User: An arginine on a strand of the Ribonuclease P protein component from Alphaproteobacteria meets a phenylalanine and two acidic side chains of a 70-residue minibinder.

Target: MTPPKAPQDSSAAAGNQPSAVSVCAEAAQKRPALVVLSKRSEFLAAARARRQGTKSMMVQGRQRKAGEAEGFRVGFTCSKKVGNAVARNRAKRRLREAARHVLPALGRDGWDYVLIGRAEATANRGFEDLKRDLAYAVKKIHG

Starting binder: SEEEEQDRIDDFYHLQVKVFDAIDAGDIEAVRRTFRALMREQAESGPEPVEGSFLQTKEEVREVLEAAAQ

Modelled complex:
């Protein structure tokens, strides 16, 4: 089941509510699923890809040809050269979670993004830093 | 196998990031060194899977090295 650990958005101190928040768990369960790149051709078709590096990752973005797929898609890559399987899987999981928080608002219809892990930083920087870096990179790619 | 192809994709991106970081830092020697490593990896892995992205990177490196030689 989805983790209901994000219920406490009661930072706004909802004055009209008898308790902190009434729907936070339900909202967390309705986060949109990502469409994930899985084919080599999807990863490597970068003839006009743009890039933006950050401390925790590098991001590449490419606009697809018309008619391929709806919405945005995202791929995650982290080489075995940046760490063992445990570290690599942790990095990819953290990139996926950052994408789930950031790309629904900032991703553009018809675009593919590839998030590339970095040694140490992707696995170890604070999660808010990952989200901030991703948002920055996507804005720069589109700006 | 599909797992082997994914490893090649991951390794390509890893080496490409090193090239891009060197370019962005303006470190010409690092550009030469990291790009040579990328070229070696592609020659050993069979270069057809990376045609578009690799060509774009080669062109950018060429431009950077030519500018540095001026």
């Amino acid at each position: 089941m989805t983790p209901p650990k994000a219920p406490q958005d009661s930072s706004a101190a909802a004055g009209n509510q008898p308790s902190a928040v009434s729907v936070c768990a339900e909202a967390a369960q309705k986060r949109p699923a990502l469409v994930v790149l899985s084919k080599r051709s999807e990863f490597l078709a970068a003839a006009r890809a743009r890039r933006q590096g950050t401390k925790s990752m590098m991001v590449q973005g490419r606009q697809r040809k018309a008619g391929e797929a709806e919405g945005f898609r995202v791929g995650f890559t982290c080489s075995k050269k940046v760490g063992n399987a445990v570290a690599r899987n942790r990095a990819k999981r953290r990139l996926r979670e950052a994408a789930r928080h950031v790309l629904p608002a900032l991703g553009r219809d018809g675009w593919d993004y590839v998030l590339i892990g970095r040694a140490e930083a992707t696995a170890n920087r604070g999660f808010e830093d990952l989200k901030r870096d991703l948002a920055y990179a996507v804005k720069k790619i589109h700006g | 196998s599909e797992e082997e192809e994914q490893d090649r994709i991951d390794d390509f991106y890893h080496l490409q990031v090193k090239v891009f970081d060197a370019i962005d830092a303006g470190d010409i020697e690092a550009v030469r060194r990291t790009f040579r490593a990328l070229m070696r990896e592609q020659a050993e892995s069979g270069p057809e899977p990376v045609e578009g992205s690799f060509l774009q990177t080669k062109e950018e490196v060429r431009e950077v090295l030519e500018a540095a030689a001026q």

How do they fit together?

Expert: All structures and binding outcomes here are computed predictions, not measurements. That arginine is the target's R51, part of a strongly basic site. The binder lays helix 1 across the target's strands, with helix 3 alongside. Each step is compared with the parent, the best design so far.

User: What does E5S+G52A do to the binder?

Expert: It is predicted to improve binding, and both substitutions carry forward. In helix 1, S5 trades a salt bridge to target R40 for a hydrogen bond. In helix 3, G52 only grazed the target, whereas A52 rests against its R48. Binder Y13 and Q16 gain hydrogen bonds to the target's A47 backbone, while binder Q56 loses one to target A49. Alanine may also steady the helix, but neither substitution can be credited alone.

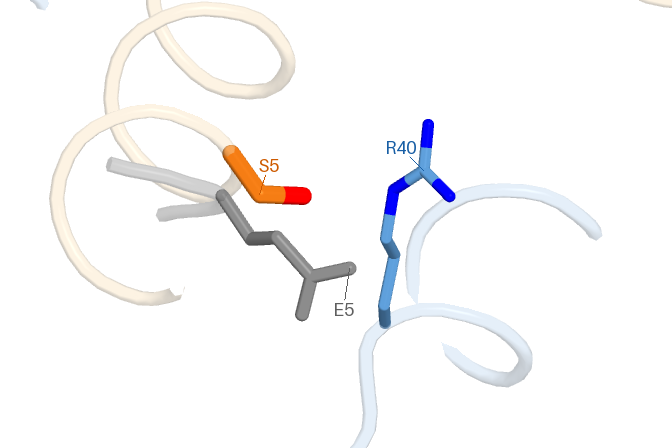
E5S beside target R40, with the old side chain gray, the new one orange and target residues blue. Each close-up shows one of several predicted models, with close polar atoms joined by dashes; the text counts only contacts that most of the models share.

User: And D11Y+Y13S, both in helix 1?

Expert: The predicted effect is strongly negative, with no reliable pose. In the parent, D11 hydrogen-bonds to target S79, and Y13 lies against target F43, A47, T77, V114 and I116. Serine probably leaves that largely nonpolar patch uncovered, while tyrosine at 11 removes a charge suited to neighboring target K81.

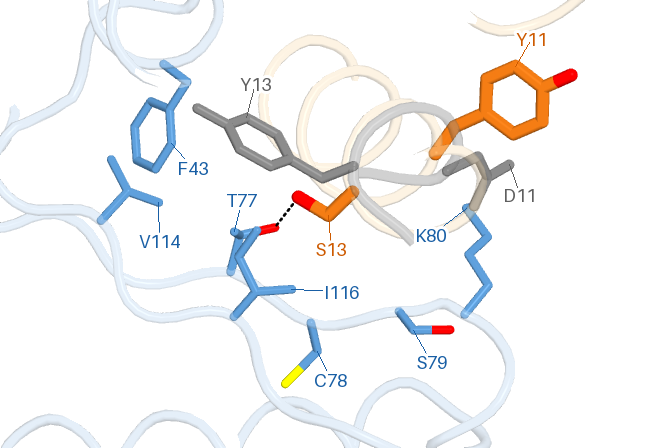
D11Y+Y13S with target F43, T77, S79, V114 and I116.

User: What about E51L+Q56Y in helix 3?

Expert: This pair is predicted to destabilize the complex greatly. Binder position 51 makes no lasting contact either way. Q56 hydrogen-bonded to the backbone of target R48, whereas Y56 only leans on that residue, and the salt bridge from binder E60 to target R51 disappears. The bulky ring may displace helix 3.

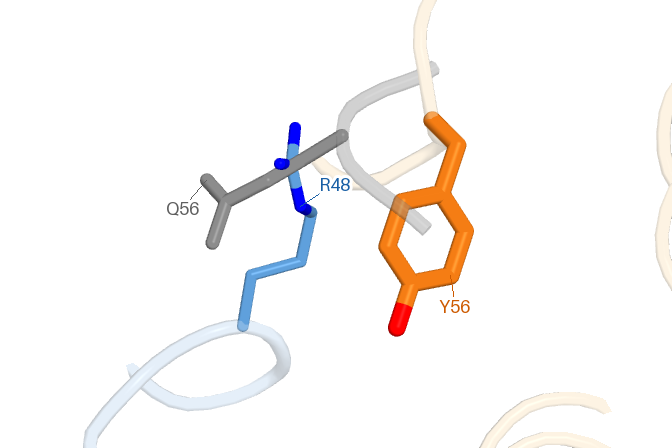
Q56Y beside target R48.

User: How does F12R+E60S fare?

Expert: Binding is predicted to be severely impaired, and no dependable pose emerges. F12 in helix 1 only brushed target A47, but arginine brings positive charge toward an already basic surface. Serine in helix 3 cannot replace E60's salt bridge to target R51. Both plausibly weaken electrostatic attraction.

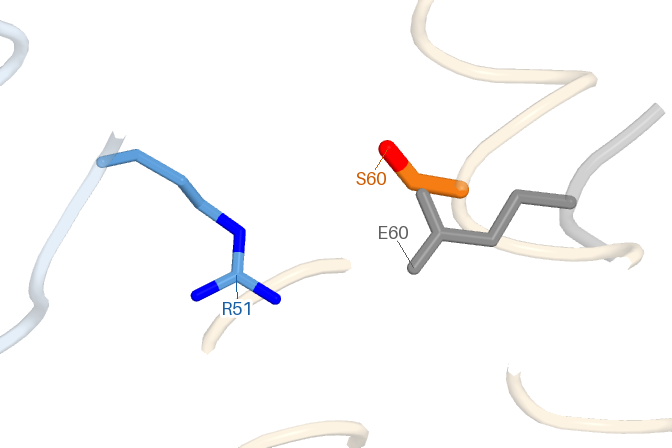
E60S beside target R51.

User: What happens with S5Y+D7E, early in helix 1?

Expert: The predicted effect is large and negative, leaving the placement uncertain. S5 hydrogen-bonded to target R40, and D7 formed a salt bridge with target K80. Glutamate keeps the charge but reaches farther, and tyrosine needs much more room than serine, so either could spoil the fit.

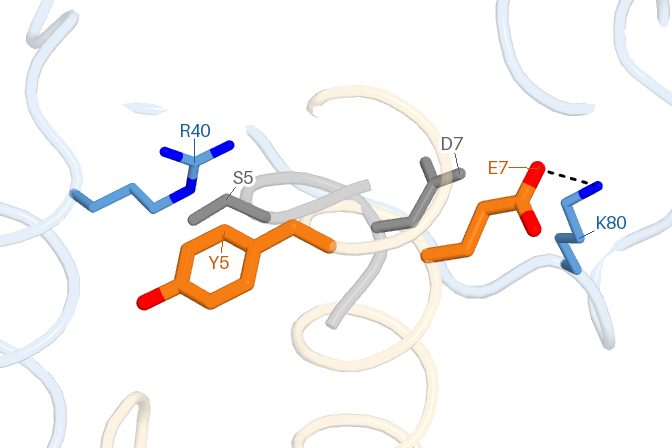
S5Y+D7E with target R40 and K80.

User: And Q42F+E48P, in helix 2 and the following loop?

Expert: These substitutions are predicted to stabilize the complex, and they join the parent. Neither binder position touches the target steadily, before or after. Elsewhere, binder Q56 settles against target R48 and regains its hydrogen bond to the target's A49 backbone. Binder S5 loses its hydrogen bond to target R40, and binder Y13 loses those to the target backbone. Proline may stiffen the loop leading into helix 3, though the contacts do not establish a cause.

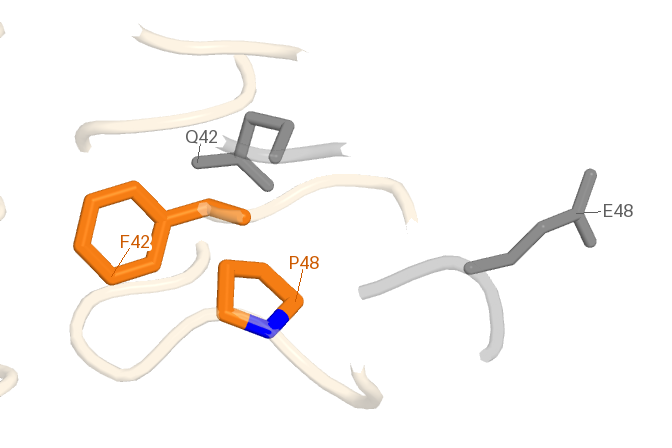
Q42F+E48P, with no target residue near enough to draw.

User: What follows from Y13I+A52G?

Expert: They are predicted to impair binding heavily, with no trustworthy pose. Y13 covered target T77, V114 and I116. Isoleucine is hydrophobic too, but may lack the ring's reach and breadth. A52 only skimmed target R62, although returning to glycine could loosen helix 3.

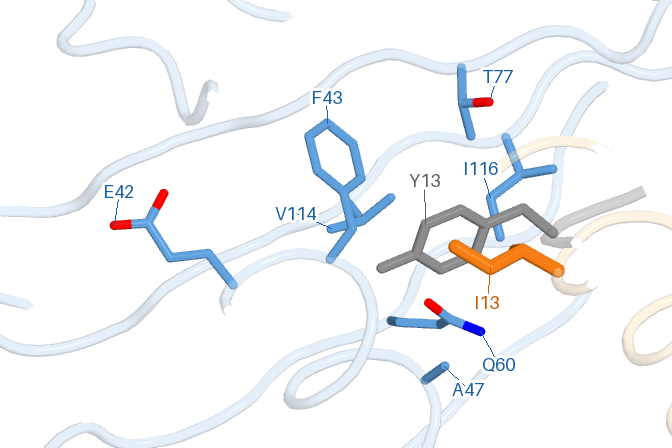
Y13I with target T77, V114 and I116 among its neighbors.

User: How about E44P+E59R?

Expert: The predicted effect is negative. Binder loop position 44 stays clear of the target. In helix 3, E59 made only glancing contact with target R48, and R59 now puts a like charge near it. Repulsion is a reasonable explanation, though the proline may contribute.

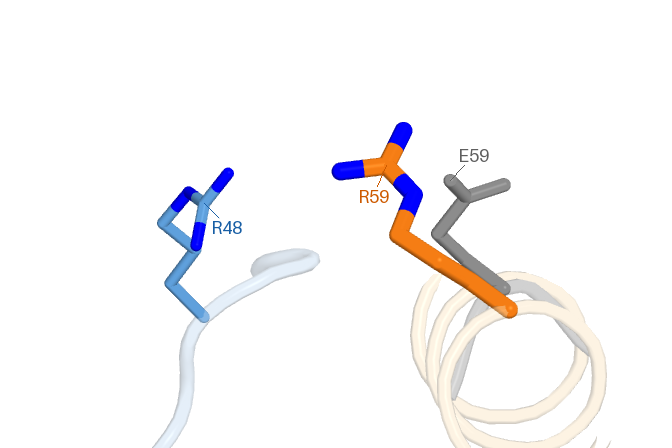
E59R beside target R48.

User: D21E+E60D keeps both charges. What is the result?

Expert: The complex is predicted to be strongly destabilized, and its arrangement becomes uncertain. D21 in helix 1 paired with target R118, and E60 with target R51. One side chain lengthens and the other shortens, suggesting that at least one salt bridge depends on reach as well as charge.

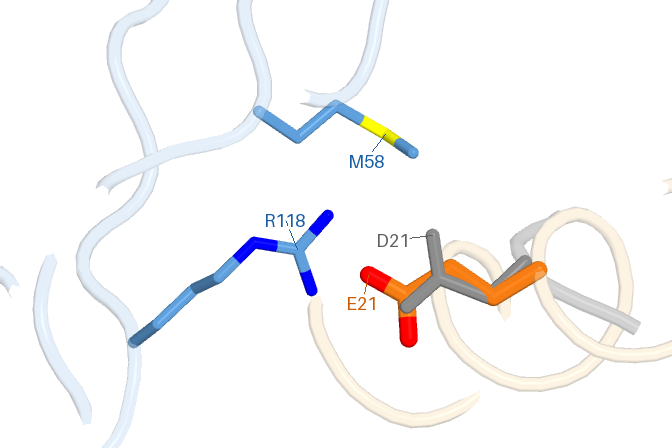
D21E, overlaid on the parent's pose, with target M58 and R118.

User: What does E3L+E60P do?

Expert: It is predicted to impair binding badly, yielding no credible pose. E3, near the start of helix 1, had no regular target contact. Proline at 60 removes the carboxylate that met target R51 and, lacking a backbone amide hydrogen, probably distorts helix 3.

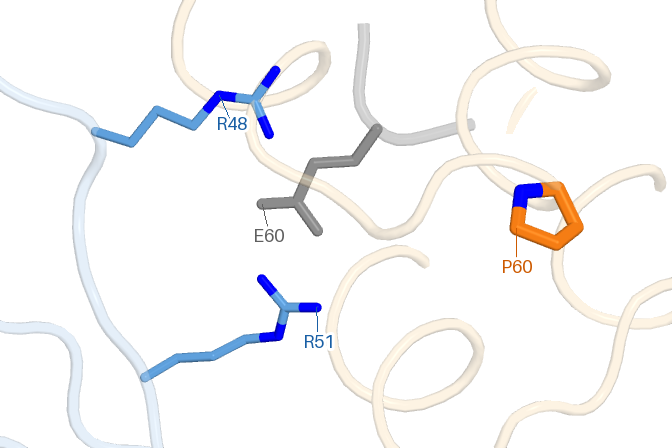
E60P, overlaid on the parent's pose, with target R48 and R51.

User: And V17A+F20P, further along helix 1?

Expert: The predicted effect is sharply negative, without a settled pose. V17 sat against target M58 and I116, and F20 against target R51 and M58. Both substitutions shrink this nonpolar surface, and proline may also kink the helix carrying most of the interface.

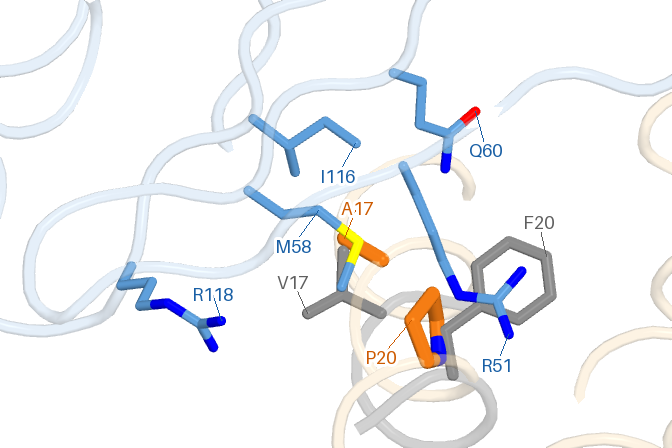
V17A+F20P, overlaid on the parent's pose, with target R51, M58 and I116.

User: What about Q6E+F20A?

Expert: A major destabilization of the complex is predicted, again without a reliable pose. Q6 in helix 1 had no lasting target contact. Alanine suits a helix, so losing the ring that covered target R51 and M58 is a likelier explanation than backbone strain.

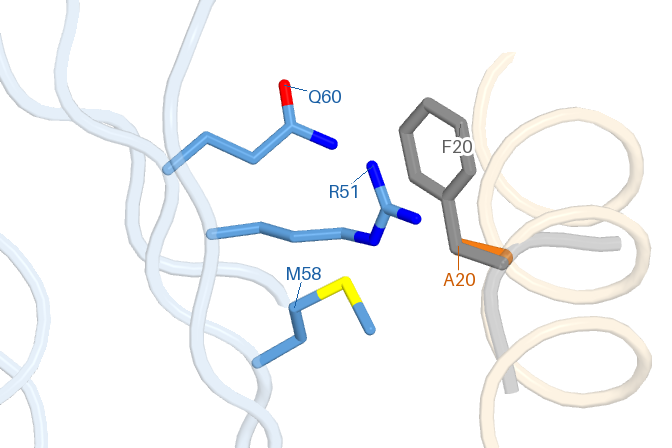
F20A, overlaid on the parent's pose, with target R51, M58 and Q60.

User: How does E2D+E3Q, at the tip of helix 1, turn out?

Expert: It is predicted to impair binding greatly. Neither glutamate touched the target steadily, and D2 does not either. The binder adopts a different pose, with Q3 against target A85 and hydrogen-bonded to target N89. One negative charge is lost, but the contacts do not explain so large an effect.

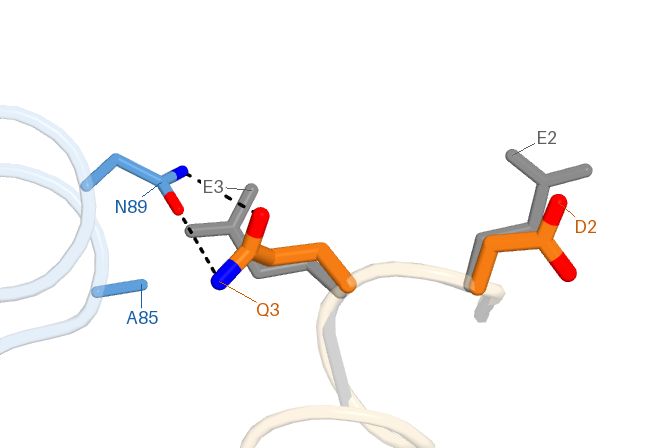
E2D+E3Q with target A85 and N89, the parent overlaid on the new pose.

User: What comes of H14E+F20V?

Expert: The predicted effect is very negative, and the binder has no well-defined placement. H14 in helix 1 rested on target S79 and K81. Glutamate might suit the lysine's charge, but gives up the ring's packing. Valine is probably too short to span target R51 and M58 as F20 did.

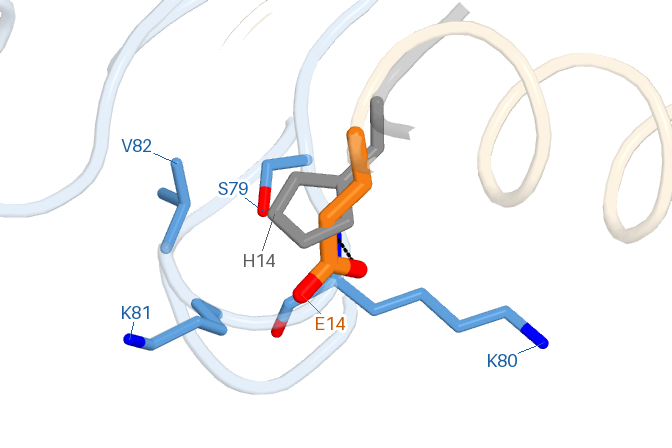
H14E with target S79, K80, K81 and V82.

User: And F20L+V64F?

Expert: Together they are predicted to destabilize the complex severely, with no convincing pose. V64 in helix 3 made no stable target contact, although a larger residue could disturb the binder's fold. Leucine keeps position 20 hydrophobic but lacks a flat aromatic face, which may matter against target R51.

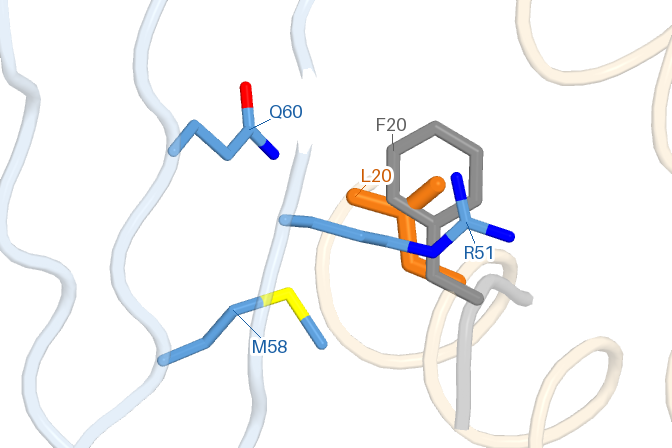
F20L, overlaid on the parent's pose, with target R51, M58 and Q60.

User: What does Q16Y+E44P do?

Expert: Binding is predicted to be much impaired. Q16 in helix 1 hydrogen-bonded to target Q60, whereas Y16 lies against target L44 and A47 in a different pose. Binder P44 makes no steady contact, but it also appeared in an earlier unfavorable pair, so tyrosine cannot take all the blame.

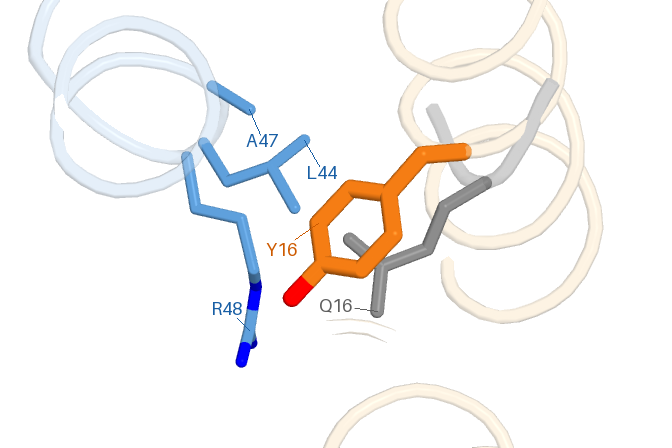
Q16Y with target L44, A47 and R48, the parent overlaid on the new pose.

User: And Q16S+Q56D?

Expert: The predicted effect is strongly negative, and the pose shifts. S16 loses the hydrogen bond to target Q60 and merely grazes target L44. Q56 lay along target R48 and A49, hydrogen-bonding to the latter's backbone, while D56 makes no lasting contact. Both replacements are shorter and may fail to reach their partners.

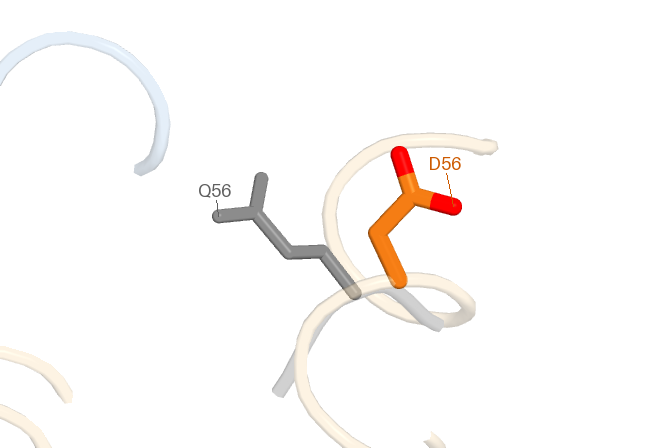
Q56D, the parent overlaid on the new pose, with no target residue near enough to draw.

User: Which design is best overall?

Expert: The one carrying E5S+Q42F+E48P+G52A. It is predicted to bind far better than the starting design, with a confidently modelled interface.

Final binder: SEEESQDRIDDFYHLQVKVFDAIDAGDIEAVRRTFRALMREFAESGPPPVEASFLQTKEEVREVLEAAAQ

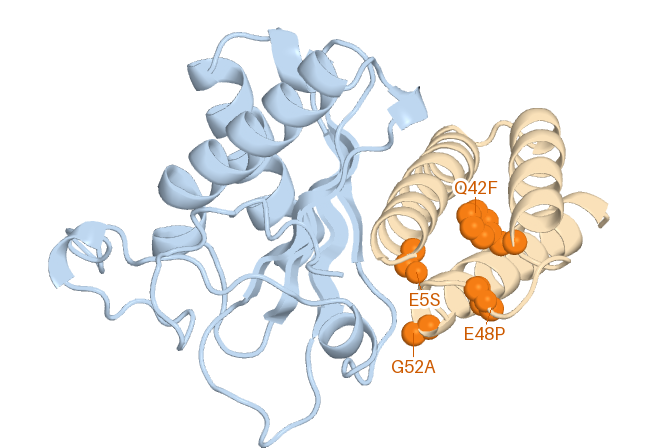
The final complex, with the target pale blue, the binder pale orange and substituted side chains as orange spheres.

User: What does this target want from a binder?

Expert: The predictions favor a nonpolar center on helix 1: aromatic Y13 over target T77, V114 and I116, V17 against target M58 and I116, and aromatic F20 against target R51 and M58.

Around it, they favor acidic side chains of suitable length. Binder D7 pairs with target K80, D10 with target R88, D21 with target R118, D24 and E60 with target R51, and E63 with target R48. Binder D11 hydrogen-bonds to target S79, with binder H14 packed alongside, while the binder's glutamines at 16 and 56 reach target Q60 and the A49 backbone.

The predictions disfavor shrinking the aromatic residues, replacing those glutamines or E60, adding positive charge near the site, and placing proline within the contacting helices. Because substitutions come in pairs, each preference for a single position remains an inference.